How does a binder grip a surface made largely of loops, where acidic side chains and glycines lie among scattered aromatic rings? That is the problem posed by this site on a cysteine-rich CPCC domain-containing protein from Gammaproteobacteria.

Target sequence: MNEFARKRSKFDAVSKNIRLGIRSLFKTINRVTCPCCGYPTLAERGQYDICELCNWEDDGQDDEDSHTVFGGPNGGYSLDMARTNFVKYGSMYSPENDTRITGDSVERAALKVQLVEIFDNLLSENDANLSSIWKAVLKLEKALDRELTRSIKEYEKSLK

Starting minibinder, 90 residues: MEEELRKKLEEIIEEESDFKVIRDKAAEILDDYGWRIREDNPEDWEQDNKPGGPRVSFSSKRTLLEVFIFFPKEGKLVVLFSSRFFPPKQ

Predicted structure:
Amino acid sequence: MNEFARKRSKFDAVSKNIRLGIRSLFKTINRVTCPCCGYPTLAERGQYDICELCNWEDDGQDDEDSHTVFGGPNGGYSLDMARTNFVKYGSMYSPENDTRITGDSVERAALKVQLVEIFDNLLSENDANLSSIWKAVLKLEKALDRELTRSIKEYEKSLK
Amino acid sequence: MEEELRKKLEEIIEEESDFKVIRDKAAEILDDYGWRIREDNPEDWEQDNKPGGPRVSFSSKRTLLEVFIFFPKEGKLVVLFSSRFFPPKQ
């Protein structure tokens, strides 16, 4: 098992039955790792949810079919290509080949850096702190969503 | 409008079995709303109806919302509306 797969496995171990409440009012959620960036950004595999970190739209591909170009919303990118691009550019997309829309704002890029750091804390903290770290993850994901919405509205206004 | 367009496109994929006919009918409907073919892979039309096979996508200058018609990893041909935001060109 390579280091990427080992890190995903470690995230899987801390991403199940996440408790977000206290005392008798527990809420639980589950997360699975994105096959492109390896972070636990997805609620479930194969639902075409867009990973907040790398923009991979999860079609269910993983290691067994990572070299195949499936098409659809991920276009001409295989998972292998998307993984390589994420390491190089912080996104599944190659900047040279994709011109459709603007990239992350400075604000979103900064929030993504913070999110990666918070995710990595899941792997170094004891069980007593996991709920607190996950609450911080969710708060940061909401901030990413708000900034994305703002950026989209500005872009659509520039179209007319 | 998205819901109305989705239903029209889903009717096409239910009624037709030839992907070229599906693509052409979808393109005609979507053209009225400002979507144009962005990606079309005719080489894959000779493959089985499975991932990596026939596909087409449509984009608009008016919105970030794109339309995709393709075979998912499991299941039948689908219509997907998706909004994407990604890094700018260098």

Every structure and every effect on binding here is computed, not measured. Each trial makes a mutation in the binder and compares it with the reference, the best design so far.

## Trial 1: L80H

Binder L80, on strand 4, rests against target Y48 and P73. What happens if it becomes histidine?

Result: L80H ranks higher and becomes the reference. Histidine keeps those contacts and adds a hydrogen bond to target E57, so a polar ring probably suits this partly acidic spot.

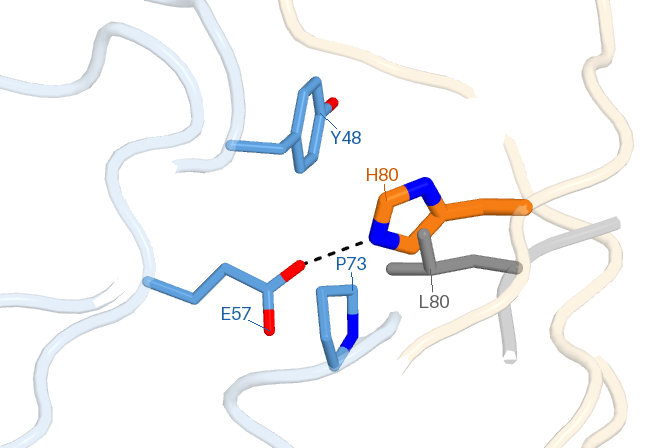
L80H, with the old side chain in gray, the new one in orange, and target Y48, E57 and P73 in blue. In every panel, a dashed line is a polar contact in that particular model; the text counts only contacts that most of the models share.

## Trial 2: F68W

On strand 3, binder F68 lies over target G72 and P73. How does the larger ring system of tryptophan fare?

Result: It underperforms in silico. W68 touches the same residues, and the binder even gains contacts elsewhere, so the contacts do not explain the loss.

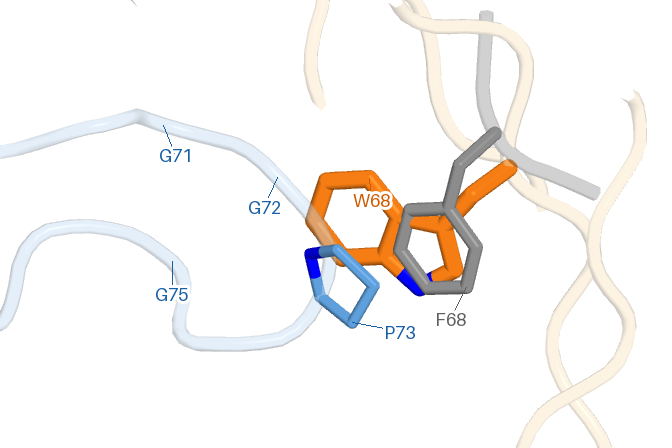
F68W beside target G71, G72, P73 and G75.

## Trial 3: H80F

Binder H80 touches target Y48 and P73 and hydrogen bonds to E57. What does phenylalanine do in its place?

Result: H80F ranks far worse. The complex cannot be modelled reliably, so any explanation is tentative, but phenylalanine has no polar group to offer target E57.

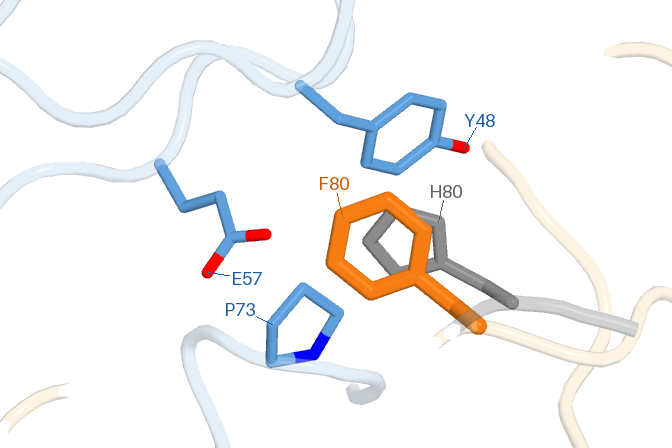
H80F with target Y48, E57 and P73.

## Trial 4: K73I

Binder loop residue K73 forms salt bridges with target E64 and D65, bonds to the G60 backbone and touches target F70. What follows from substituting isoleucine?

Result: A large predicted loss. I73 meets target D59 and F70, but the polar links disappear, as does a backbone hydrogen bond between binder G52 and target F70. This acidic loop appears to need a positive partner.

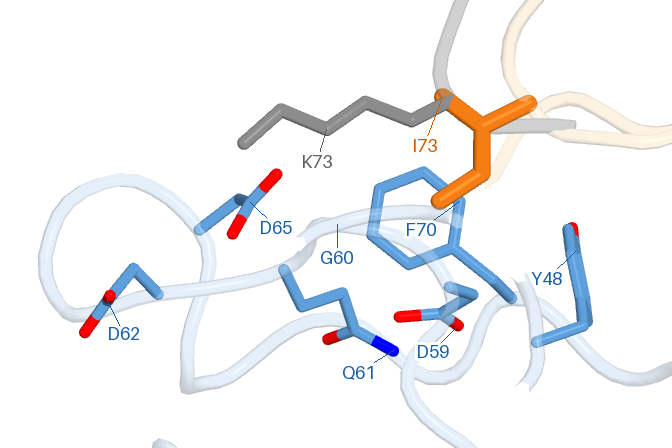
K73I near target D59, G60, D65 and F70.

## Trial 5: F70T

The binder has its own F70, on strand 3, set against target Y48, G72 and P73. How does a small, polar threonine compare?

Result: The variant ranks lower. The binder shifts, T70 reaches only target Y48, and binder F68 comes away from target G72 and P73. The ring at position 70 probably helps seat the strand.

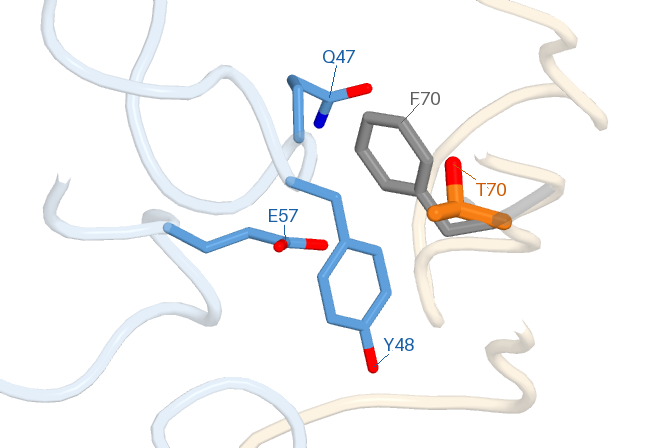
F70T with target Q47, Y48 and E57, the old binder laid onto the new pose.

## Trial 6: R84K

In the reference, binder loop residue R84 leans on target P73 and hydrogen bonds to its backbone and to Y93. Does lysine, with the same charge, make a difference?

Result: R84K outperforms the reference in silico and is carried forward with L80H. Lysine keeps those hydrogen bonds, adds others to target N74 and the N55 backbone, and nestles against I50, E57 and Y93. Its compact tip may fit this polar pocket better than arginine's broad one.

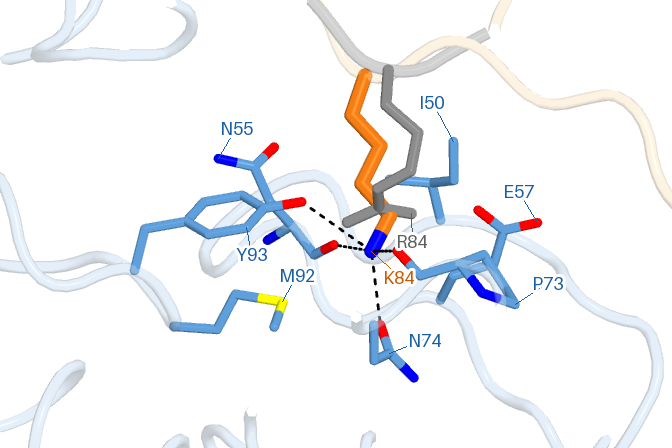
R84K among target I50, N55, E57, P73, N74 and Y93.

## Trial 7: F68V

Binder F68 still covers target G72 and P73. What if it becomes valine, a smaller residue common in strands?

Result: F68V is predicted to impair binding greatly. Valine makes no lasting contact with the target and is probably too short to reach it. Since tryptophan also ranks lower, this position seems sensitive to size in either direction.

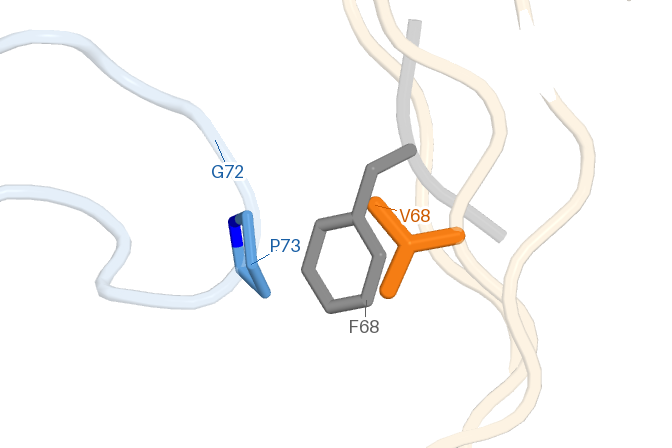
F68V opposite target G72 and P73.

## Trial 8: F70V

Binder F70 spans target Y48, G72 and P73. How does the nonpolar valine do at this position?

Result: It ranks far lower. As with threonine, the pose shifts and the side chain retains only target Y48, while binder H80 also loses target P73. The shared problem is likely the missing ring, whatever the polarity of its replacement.

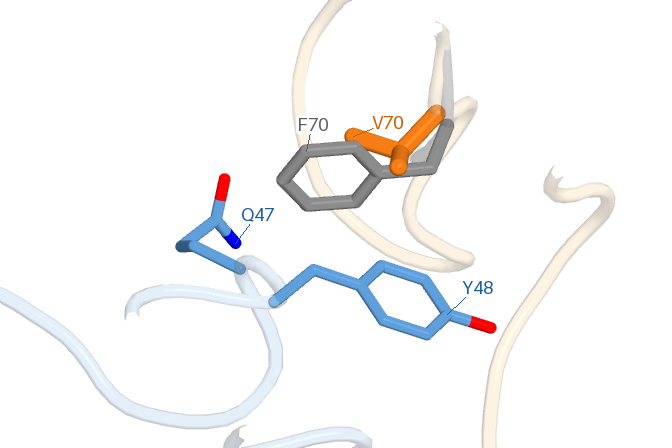
F70V with target Q47 and Y48, the old binder superimposed on the new pose.

## Trial 9: F70Y

Suppose the ring of binder F70, against target Y48, G72 and P73, gains a hydroxyl. Where does tyrosine rank?

Result: A predicted gain, and F70Y joins L80H/R84K in the reference. Y70 hydrogen bonds to target Y48 and D59 and extends its packing to target F70 and G71. The hydroxyl seems to anchor a ring that already fits.

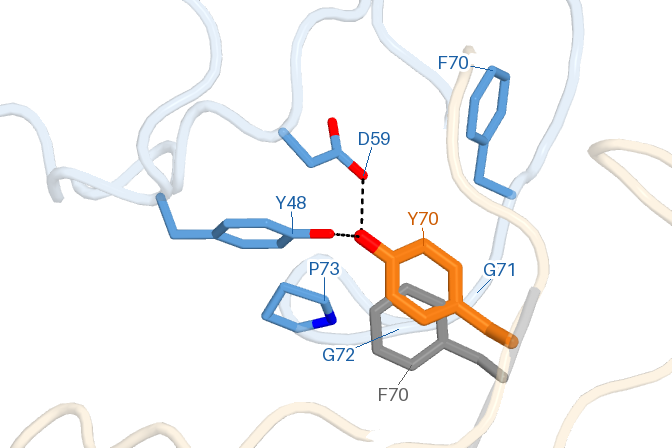
F70Y surrounded by target Y48, D59, F70, G71, G72 and P73.

## Trial 10: R55E

Binder R55, in a loop, lies against target G71. What does reversing its charge with glutamate do?

Result: R55E ranks far worse. Glutamate keeps that contact and bonds to the target G72 backbone, but binder Y70 loses its hold on target D59 and F70. Added negative charge is plausibly unwelcome near so acidic a surface.

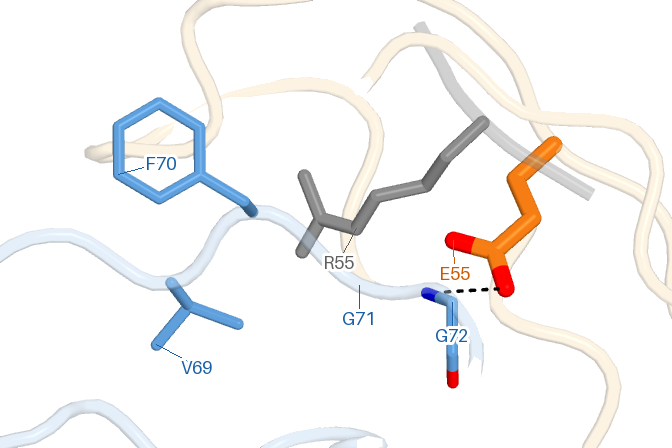
R55E alongside target V69, F70, G71 and G72.

## Trial 11: G52E

Binder loop residue G52 only grazes target T68, V69 and F70. What comes of giving it a glutamate side chain?

Result: The variant underperforms badly in silico. E52 touches target T68 and makes a backbone hydrogen bond with V69, but binder P51 leaves target F70 and binder Y70 loses its bond to target D59. A side chain here may rearrange the loop at the expense of better contacts.

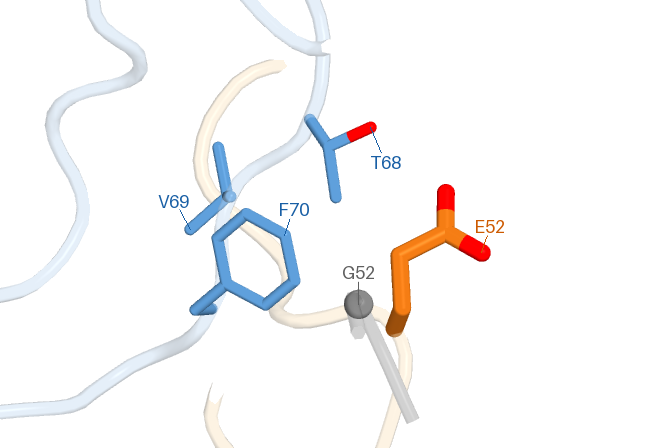
G52E next to target T68, V69 and F70.

## Trial 12: P87L

Near the binder's C terminus, loop residue P87 brushes target R100, T102 and G103. How does leucine compare?

Result: The ranking is essentially unchanged, and the reference keeps proline. L87 merely skims target R100, G103, D104 and S105, suggesting that neither side chain contributes much.

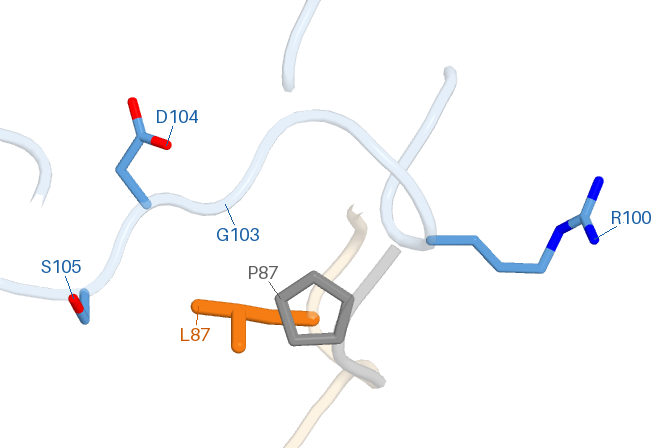
P87L near target R100, G103, D104 and S105.

## Trial 13: G52W

Return to binder G52 and its faint contact with target T68, V69 and F70. What would an uncharged, aromatic tryptophan do?

Result: G52W ranks far lower, and no trustworthy pose emerges. Taken with G52E, this suggests that the loop needs glycine's small size or backbone freedom.

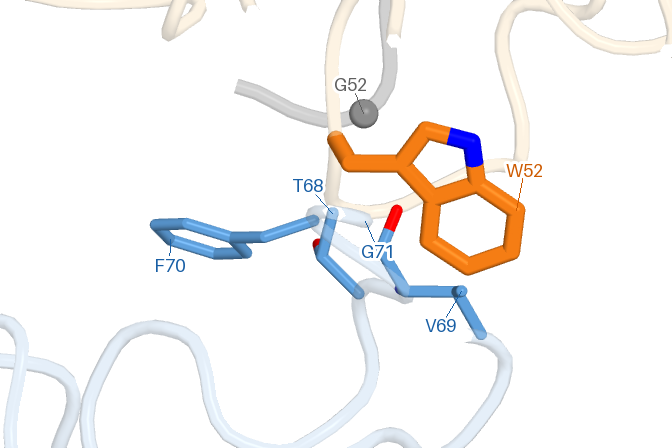
G52W with target T68, V69, F70 and G71, the variant laid onto the earlier design's pose.

## Trial 14: Y70W

Binder Y70 hydrogen bonds to target Y48 and D59 and lines the target loop from F70 to P73. What changes with tryptophan?

Result: A large predicted loss. W70 touches all the same target residues but makes none of the hydrogen bonds. Its bulk may add to the cost of losing a well-placed hydroxyl.

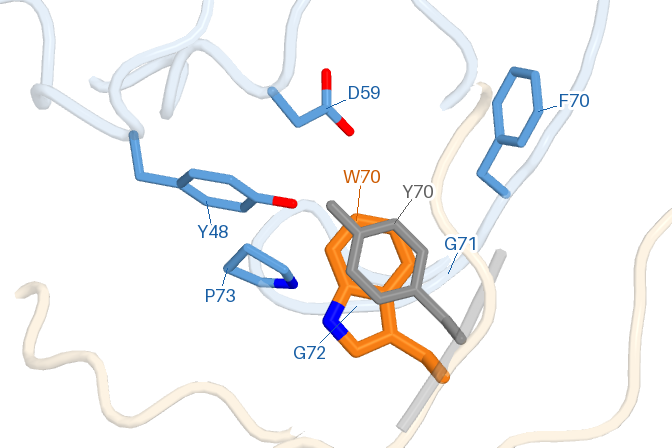
Y70W among target Y48, D59, F70, G71, G72 and P73.

## Trial 15: R55V

Binder R55 contacts target G71. How does a short, neutral valine serve there?

Result: R55V is predicted to impair binding sharply. Valine still touches target G71, though binder Y70 no longer does. The contacts explain little, but with both valine and glutamate ranking far lower, arginine's length or positive charge probably matters.

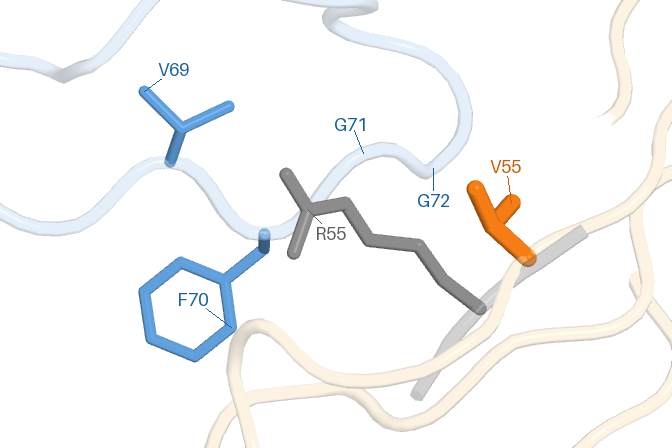
R55V beside target V69, F70, G71 and G72.

## Trial 16: K84Y

Binder K84 sits against target I50 and E57, bonding to N74, Y93 and the backbones of N55 and P73. What does tyrosine make of this pocket?

Result: K84Y ranks worse. Tyrosine gives up the whole network and rests on target R100 instead. A rigid ring presumably cannot follow the path of lysine's flexible chain.

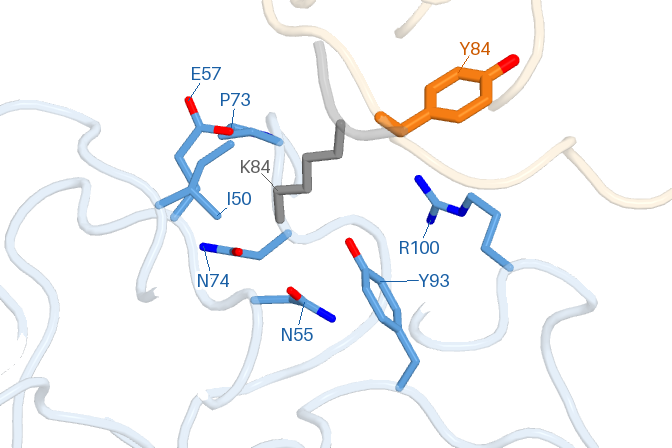
K84Y with target I50, N55, E57, P73, N74, Y93 and R100.

## Trial 17: H80F

Binder H80 still touches target Y48 and P73 and bonds to E57. How does phenylalanine fare now that the binder carries R84K/F70Y?

Result: It again ranks far lower. F80 makes only glancing contact with target I50, and binder Y70 loses its bond to target D59. Leucine and phenylalanine both trail histidine, which points to the value of its hydrogen bond to target E57.

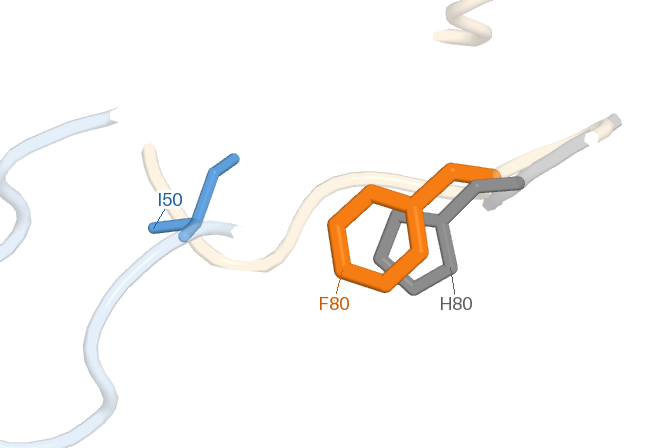
H80F near target I50, the old binder overlaid on the new pose.

## What the target wants

The best design is L80H/F70Y/R84K, which ranks far better than the start and has a confidently predicted interface.

Final sequence: MEEELRKKLEEIIEEESDFKVIRDKAAEILDDYGWRIREDNPEDWEQDNKPGGPRVSFSSKRTLLEVFIYFPKEGKLVVHFSSKFFPPKQ

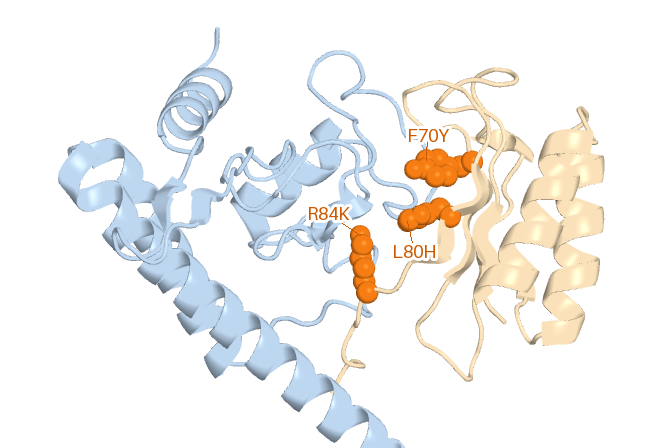
The final complex, with the target in pale blue, the binder in pale orange and the L80H/F70Y/R84K side chains as orange spheres.

The predictions favor side chains that combine close packing with well-placed hydrogen bonds. On the binder, that means tyrosine at 70 for target Y48 and D59, histidine at 80 for target E57, and lysine at 84 for the pocket around target N55, P73, N74 and Y93. They also favor phenylalanine at 68 over target G72 and P73, lysine at 73 facing target E64 and D65, arginine at 55 and glycine at 52.

Other modelled contacts go untested. Binder E66 pairs with target R100, binder F85 lies along the target helix from L148 to Y155, and binder F86 meets target Y93, R100 and I101.

The predictions argue against shrinking the binder's rings at 68 and 70 or enlarging them to tryptophan, placing phenylalanine at 80, removing the positive residues at 55, 73 and 84, or adding a bulky side chain at 52. On this surface, a new contact seems worth little if it displaces the ones that hold the binder in position.